Interface edits in a minibinder against a gamma-glutamylcyclotransferase family protein

The target was a gamma-glutamylcyclotransferase family protein from Bacillaceae.

Target sequence: MSSKSQIQDKNMKSSLVFVYGTLRKGESNHHLLAGTNCVNERAWINGTLYDTGQGYPALSLTPFGSVYGEVYEVDDKLISKLDQLEGYQFGRERNLYEREMKKIMTNDGLVETYIYTVDHNPSLCIKRIECGDWVNRS

Starting binder sequence: SARARRIAQEELLRALAKYLDDDIAYQLLNGFLHDGDFERKQRVLDKVMNQEGVTDAEKEEVRAAARRAHDQ

Predicted starting complex, target first:
Amino acid sequence: MSSKSQIQDKNMKSSLVFVYGTLRKGESNHHLLAGTNCVNERAWINGTLYDTGQGYPALSLTPFGSVYGEVYEVDDKLISKLDQLEGYQFGRERNLYEREMKKIMTNDGLVETYIYTVDHNPSLCIKRIECGDWVNRS
Amino acid sequence: SARARRIAQEELLRALAKYLDDDIAYQLLNGFLHDGDFERKQRVLDKVMNQEGVTDAEKEEVRAAARRAHDQ
């Protein structure tokens, strides 16, 4: 766990990403993950899930609540495309979403993945999805 | 009752937090509180405790609290 966060180059060819919204199986952007390996079909992290009212969710990391999603293995080219989708650019003063590395709970235990979160963007955190599950939202 | 459920949840969190980092303890608690297959929940709990180096003796305390929380 600790060794991975301190090593600059452990495996430059692939990373894990936790997806909780439109990239999930059956959702509008899932096609962007075509050909990738889904390493966990049900995973979760503490947090609050919001419906942005714009056709996609936003996740704020909080110590309460659960947000459910899936974990995929992606290469550097794909992570760059996901950054564009999520409005993330390294070094930019303000991003739509931030990309972070976090421990994600899965049926196989803890794994470290990239995740896209909001920090202080009240325009995206409009309506809480109480169940924490974008696909099964009501 | 709602009081019994809250007490069991607090007991489980306390047991988890003895041996696991707070963020992991909250992740397990939140996943454990939803309706579902206890056997699957127990497997995830055991796997995480193994990853984090929790001993067999320490796991017994956590397992007992998890059973009580599930039963509420």
């Amino acid at each position: 766990m600790s060794s991975k966060s301190q090593i600059q180059d452990k495996n430059m060819k692939s990373s894990l990403v936790f997806v909780y919204g439109t990239l999930r199986k059956g959702e509008s952007n899932h096609h962007l993950l075509a050909g990738t390996n889904c390493v966990n079909e049900r995973a979760w992290i503490n947090g609050t899930l919001y419906d942005t009212g714009q056709g996609y969710p936003a996740l704020s990391l909080t110590p309460f609540g659960s947000v459910y999603g899936e974990v995929y293995e992606v290469d550097d080219k794909l992570i760059s495309k996901l950054d564009q989708l999520e409005g993330y650019q390294f070094g930019r003063e303000r991003n739509l979403y931030e990309r972070e590395m976090k421990k994600i709970m899965t049926n196989d235990g803890l794994v470290e993945t990239y995740i896209y979160t909001v920090d202080h963007n009240p325009s995206l955190c409009i309506k809480r999805i109480e169940c924490g599950d974008w696909v099964n939202r009501s | 009752s709602a009081r019994a459920r809250r007490i069991a949840q607090e007991e489980l969190l306390r047991a988890l937090a003895k041996y696991l980092d707070d963020d992991i303890a909250y992740q397990l608690l939140n996943g454990f509180l939803h309706d579902g297959d206890f056997e699957r929940k127990q497997r995830v709990l055991d796997k995480v405790m193994n990853q984090e180096g929790v001993t067999d003796a320490e796991k017994e305390e956590v397992r007992a609290a998890a059973r009580r929380a599930h039963d509420q």

All structures and effects on binding were computed, not measured in experiments.

(1) N30->H was likely detrimental to binding relative to the parent sequence, meaning the best design so far, here the starting one. N30, in binder helix 2, had hydrogen-bonded to target N46 and the backbone of target G65. The variant could not be placed reliably on the target, possibly because the larger histidine ring could not reproduce the amide's bonding geometry.

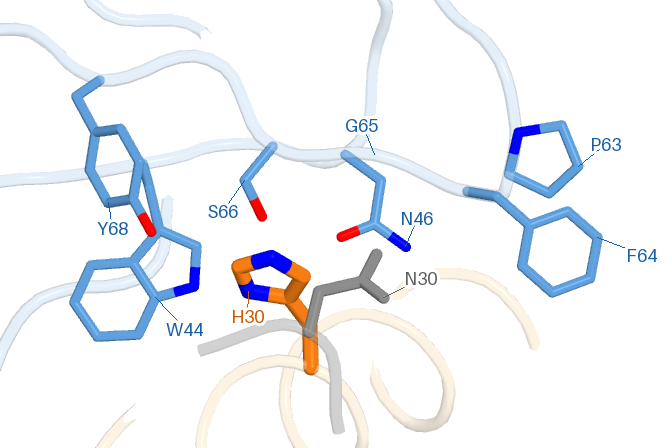
N30->H near target N46, G65 and S66, with the old side chain in gray, the new one in orange and target residues in blue. In every panel, a dashed line is a polar contact in that particular model; the text goes by what most predictions agree on, which may be fewer bonds.

(2) Introducing Q51->K into the binder decreased its predicted affinity. Q51, in helix 3, had rested against target G109 and L110 and hydrogen-bonded to the L110 backbone. No dependable binding mode emerged with lysine, whose longer, positively charged side chain may have been a poor substitute for the neutral amide.

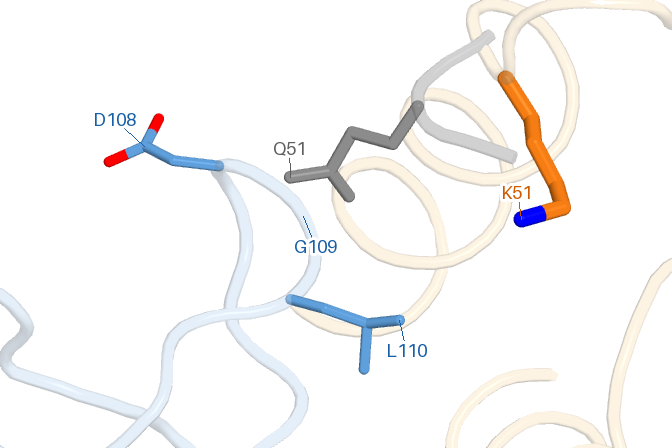
Q51->K, overlaid on the parent pose, beside target D108, G109 and L110.

(3) Were Q51->H adopted, the target would be expected to be held more weakly. The position of this variant on the target was uncertain. Histidine can donate and accept hydrogen bonds, as glutamine can, but its rigid ring may not have presented them suitably to the backbone of target L110.

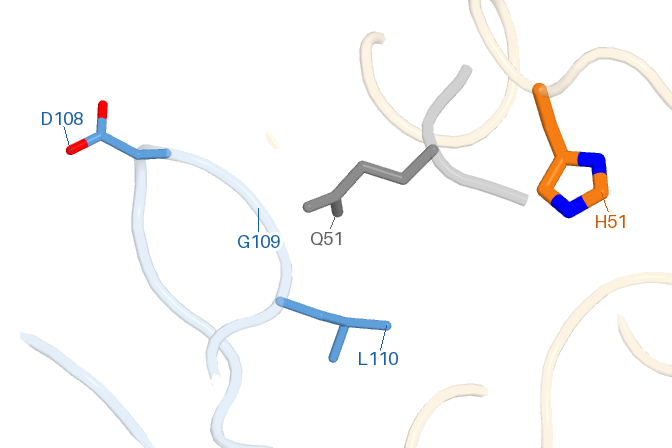
Q51->H, superimposed on the parent pose, with target D108, G109 and L110.

(4) With Q51->E, the binder's modelled hold on the target loosened, and the complex was again poorly defined. Glutamate has nearly the shape of glutamine but lacks its hydrogen-bond donor and carries a negative charge. Either difference could have mattered beside the backbone of target L110 and the acidic target D108.

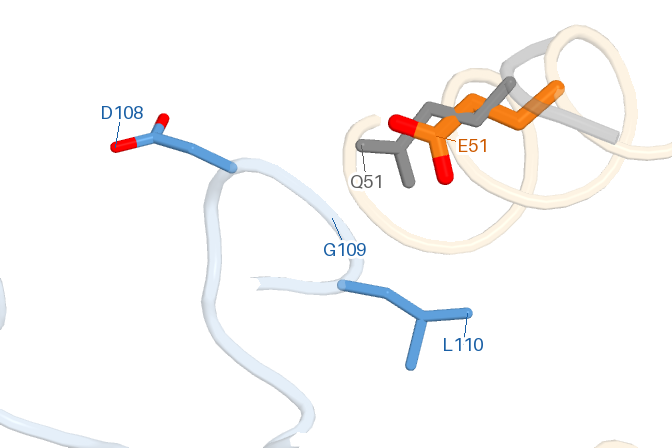
Q51->E next to target D108, G109 and L110.

(5) The I24->L variant was predicted to be a weaker binder than the parent sequence. I24, in helix 2, had made a hydrophobic contact with target L110, whereas the leucine variant had no reliable placement. The two side chains are isomers, which suggested that branching mattered here as well as hydrophobicity.

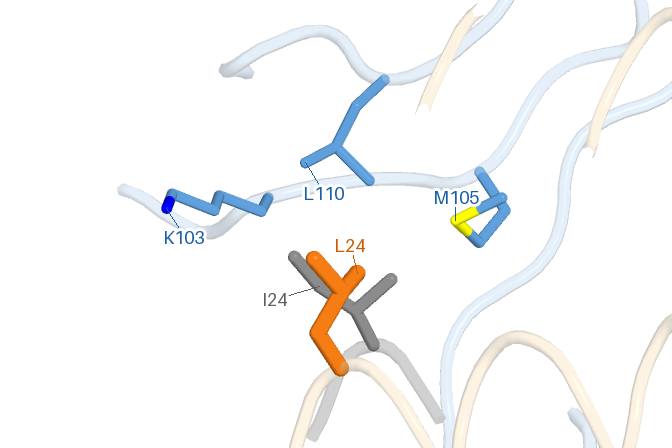
I24->L with target K103, M105 and L110.

(6) N30->S/Q51->F was likely detrimental to binding relative to the parent sequence. The pair removed the amides that had bonded to target N46 and G65 from helix 2 and to target L110 from helix 3. The model was too uncertain to show what the short serine or bulky phenylalanine did instead, and their effects could not be separated.

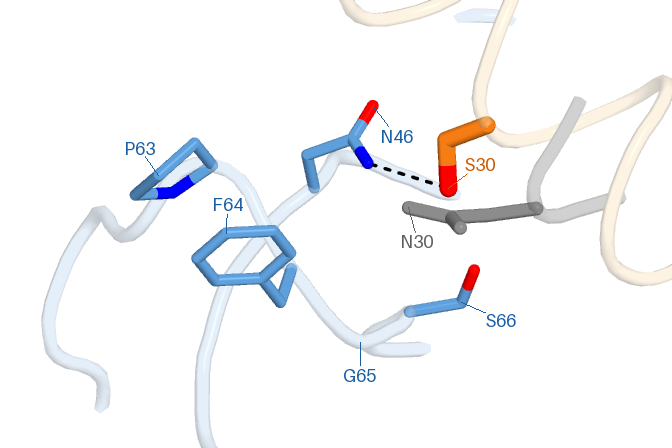
N30->S among target N46, F64, G65 and S66.

(7) Introducing Q27->R lowered the computed affinity. Q27, in helix 2, had formed backbone hydrogen bonds with target W44 and N46, lain against N46 and M105, and bonded to the backbone of target K103. The arginine variant settled into no clear arrangement. A long, charged group may have fitted badly against these partly hydrophobic strands, close to a target lysine.

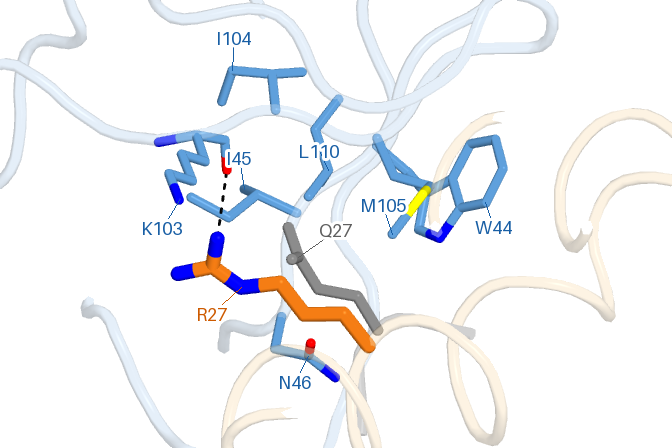
Q27->R facing target W44, I45, N46, K103 and M105.

(8) If E52->D were adopted, a weaker hold on the target would be predicted. E52, in helix 3, had only grazed target L110, and the aspartate variant could not be positioned with confidence. So marginal a contact did not readily explain the loss.

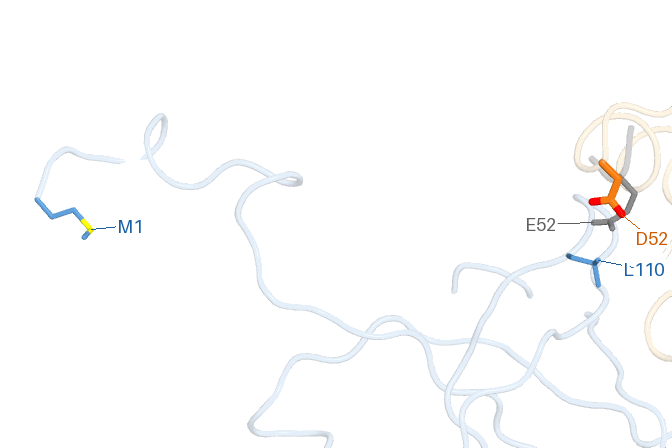
E52->D with target M1 and L110.

(9) With Q27->M, the predicted hold on the target tightened, and this design became the parent sequence. M27 kept the backbone hydrogen bond to target W44 and the contact with M105, and now also lay against target I45. The glutamine's links to target N46 and K103 disappeared, as did the contacts of binder V44 with target M105 and binder Q51 with target G109. A flexible, nonpolar side chain against I45 and M105 was apparently worth more than these losses.

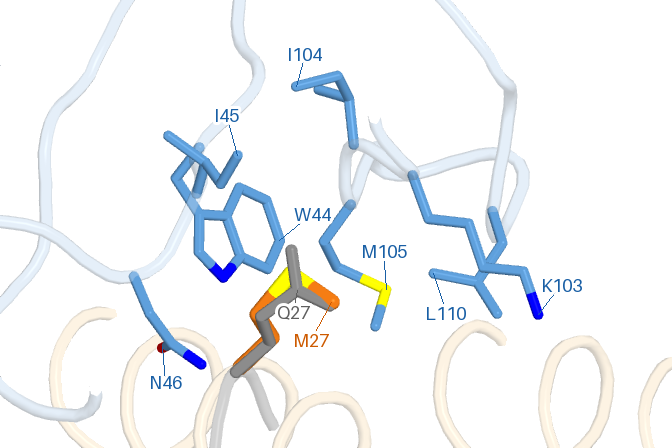
Q27->M beside target W44, I45, N46, K103 and M105.

(10) The D23->Q variant was computed to bind far more weakly than the parent sequence. D23, in helix 2, had made a backbone hydrogen bond with target N46, and no trustworthy complex was obtained with glutamine. A backbone bond alone did not explain such sensitivity to the side chain, although the short, acidic aspartate may have helped set the local geometry.

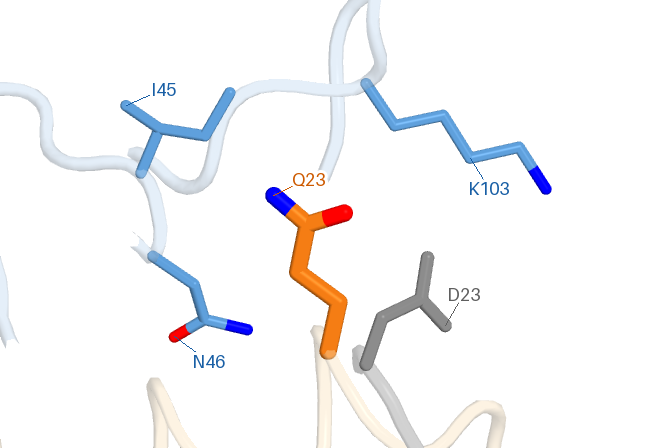
D23->Q, laid over the parent pose, near target I45, N46 and K103.

(11) E52->D, now in the presence of M27, was again likely detrimental to binding. In this parent sequence E52 lay against target L110, while the shorter aspartate kept no lasting contact. Binder K47 gained a salt bridge with target D108, but binder M27 and Q51 lost their packing against target I45 and L110, respectively. The extra methylene of glutamate probably helped it reach L110.

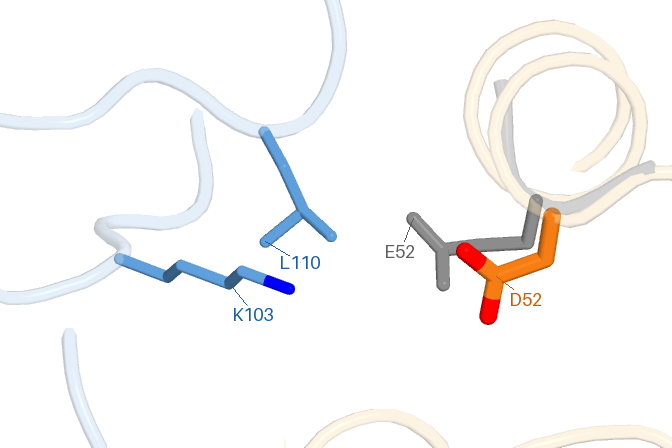
E52->D alongside target K103 and L110.

(12) Introducing L28->F/V44->E sharply decreased the predicted affinity. L28 in helix 2 had contacted target M105, and V44 in helix 3 had contacted target N107. The variant had no well-defined binding mode. The aromatic ring may have crowded the site, or the carboxylate may have been costly to bury, but neither edit was tested alone.

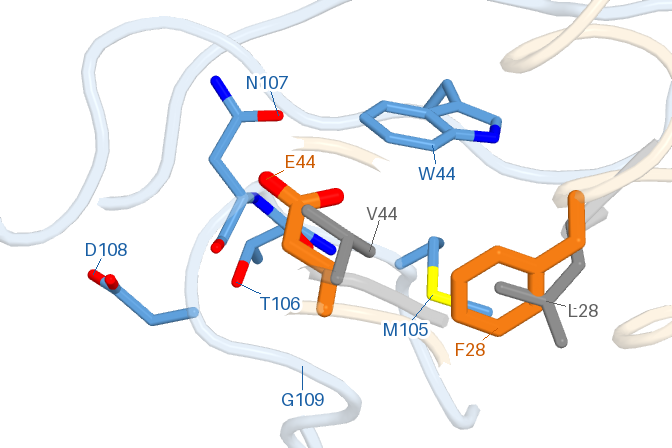
L28->F/V44->E, overlaid on the parent pose, with target W44, M105, N107 and D108.

(13) Were Q51->M adopted, the target would be expected to be held much more weakly. Q51 had both touched target L110 and bonded to its backbone, and the methionine variant could not be placed reliably. Methionine offers similar length without the amide. Together with the earlier replacements at this position, this pointed to a need for glutamine's particular hydrogen bond.

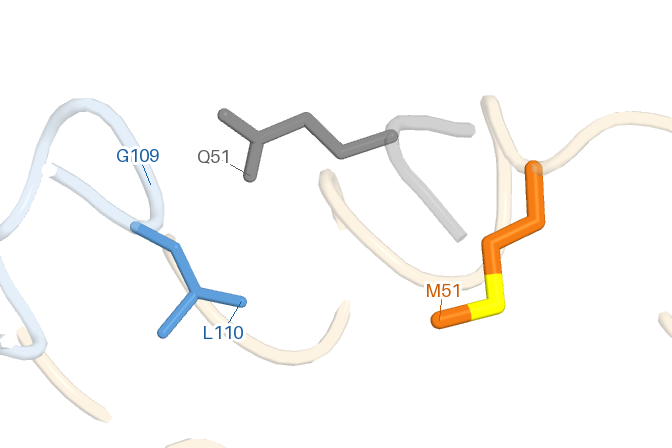
Q51->M, superimposed on the parent pose, beside target G109 and L110.

(14) With Y26->R/N50->D, the modelled hold on the target tightened, and both edits entered the parent sequence. In helix 2, R26 lay against F64 in a target loop, as the tyrosine had. In helix 3, neither N50 nor D50 made a persistent target contact. Arginine can interact favorably with an aromatic ring, but the unchanged contacts did not explain the gain or show which edit produced it.

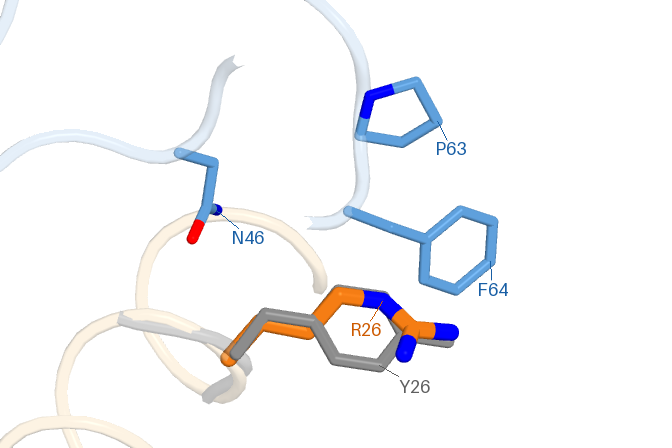
Y26->R near target N46, P63 and F64.

(15) The L28->Q/K47->L variant was predicted to be a far weaker binder than the parent sequence. Q28 still touched target M105, and L47, in helix 3, rested on target D108, where the lysine had only brushed D108 and G109. Binder M27 gained contact with target N46 and binder N30 gained hydrogen bonds to target N46 and G65, while binder E52 lost its packing against target L110. A polar amide against methionine, a hydrocarbon against aspartate, or both may have outweighed the added contacts.

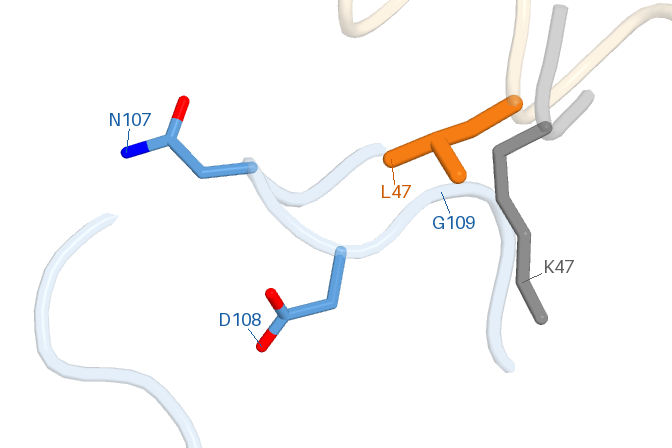
K47->L beside target N107, D108 and G109.

(16) K41->M was predicted to be highly beneficial for binding relative to the parent sequence, and it was carried forward. K41, in helix 3, had made no stable target contact, whereas M41 packed against target W44. Binder D35 gained a salt bridge with target R42, although binder R40 also came near that like charge, and binder N30 exchanged a hydrogen bond to target S66 for a packing contact. Covering the tryptophan ring with a nonpolar side chain was a plausible source of the gain, perhaps aided by the salt bridge.

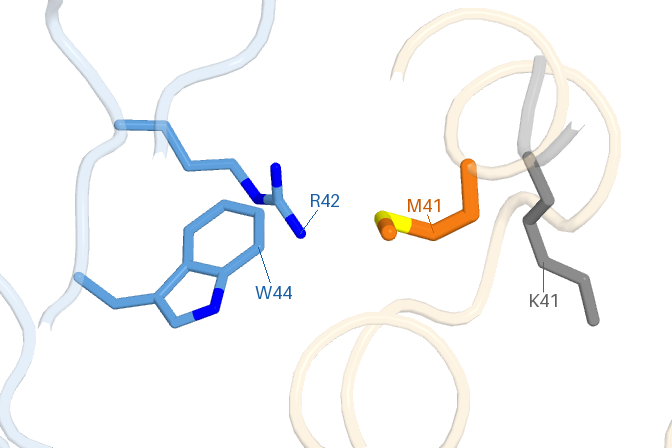
K41->M with target R42 and W44.

(17) Introducing L28->F/D35->N reduced the computed affinity. F28 only skimmed target M105, against which the leucine had packed. In a binder loop, the neutral N35 lost both the salt bridge and the packing that D35 had made with target R42. Binder M27 gained contact with target N46, and binder N30 returned to hydrogen bonding with target S66. Either the lost charge pair or the poorer fit at M105 could have accounted for the decline.

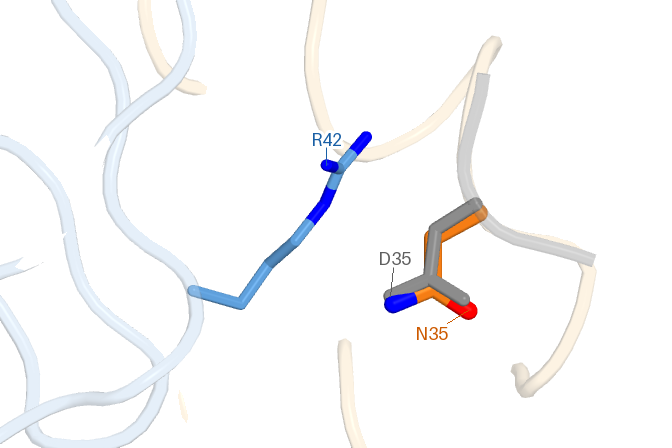
D35->N and target R42.

(18) If D35->E were adopted, the target would be expected to be held about equally tightly, and the parent sequence kept D35. E35 preserved the salt bridge with target R42 and packed against target W44 instead of R42. Binder R40 was no longer close to target R42, while binder V44 lost contact with target M105. Negative charge appeared to matter more than length at this loop position.

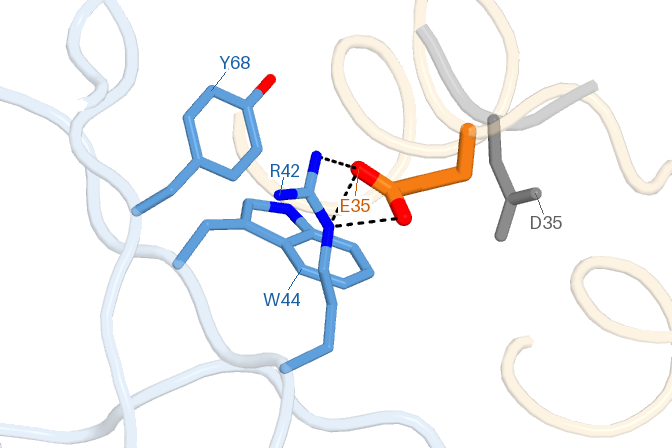
D35->E among target R42, W44 and Y68.

(19) With L28->E/E52->Q, the predicted hold on the target loosened. E28 remained against target M105, but Q52 made only a faint contact with target L110, on which the glutamate had rested. A carboxylate probably suited the nonpolar methionine less well than leucine did, although its cost could not be separated from that of the second edit.

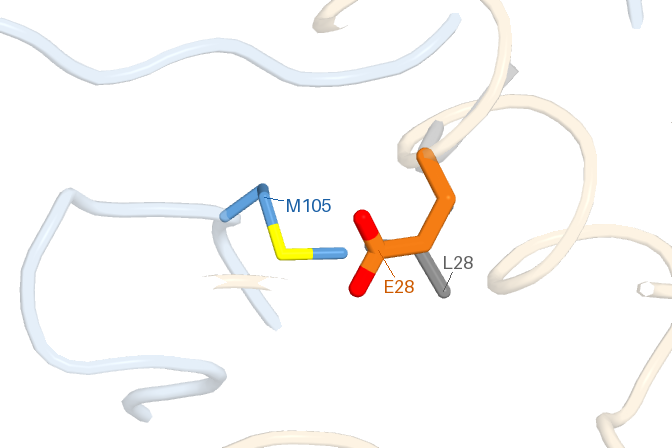
L28->E beside target M105.

The best design overall was design 16, which carried Y26->R/Q27->M/K41->M/N50->D. It was predicted to bind far better than the starting design, and its interface was modelled with confidence.

Final binder sequence: SARARRIAQEELLRALAKYLDDDIARMLLNGFLHDGDFERMQRVLDKVMDQEGVTDAEKEEVRAAARRAHDQ

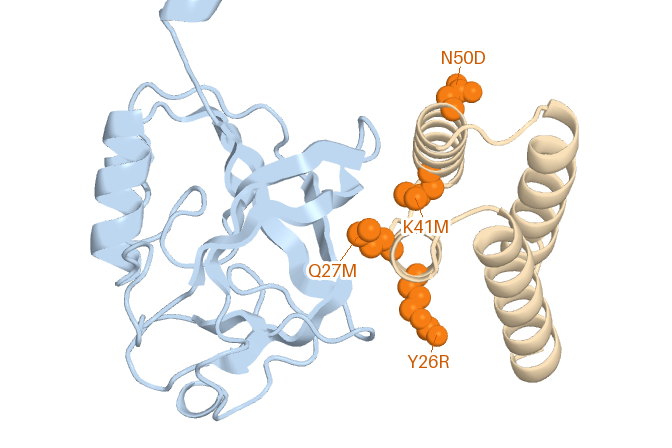
The whole final complex, with the target in pale blue, the binder in pale orange and side chains that differ from the start as orange spheres.

The predictions favored nonpolar side chains over the target's strand residues W44, I45, M105 and L110. The clearest evidence came from two single edits, which placed binder M27 against target I45 and M105 and binder M41 against target W44. Binder I24, L28, V44 and V48 completed this hydrophobic surface.

Around it, the favored design had specific polar residues. These were binder Q51 bonding to the backbone of target L110, binder E52 long enough to reach the same leucine, binder D23 at target N46, binder N30 at target S66, and either aspartate or glutamate at binder position 35 opposite target R42. Binder R26 lay on target F64 but was tested only together with D50, and the hydrogen bond from binder H34 to target Y68 was never probed.

In the binder, the predictions argued against replacing Q51, shortening E52, or placing glutamine at 23, leucine at 24, arginine at 27 or histidine at 30. Aromatic or polar residues at 28, glutamate at 44, leucine at 47 and loss of the charge at 35 were also disfavored, though only in paired edits. Methionine was favored where it gained a hydrophobic partner on the target, and was strongly disfavored in place of the amide that bonded to the backbone of target L110.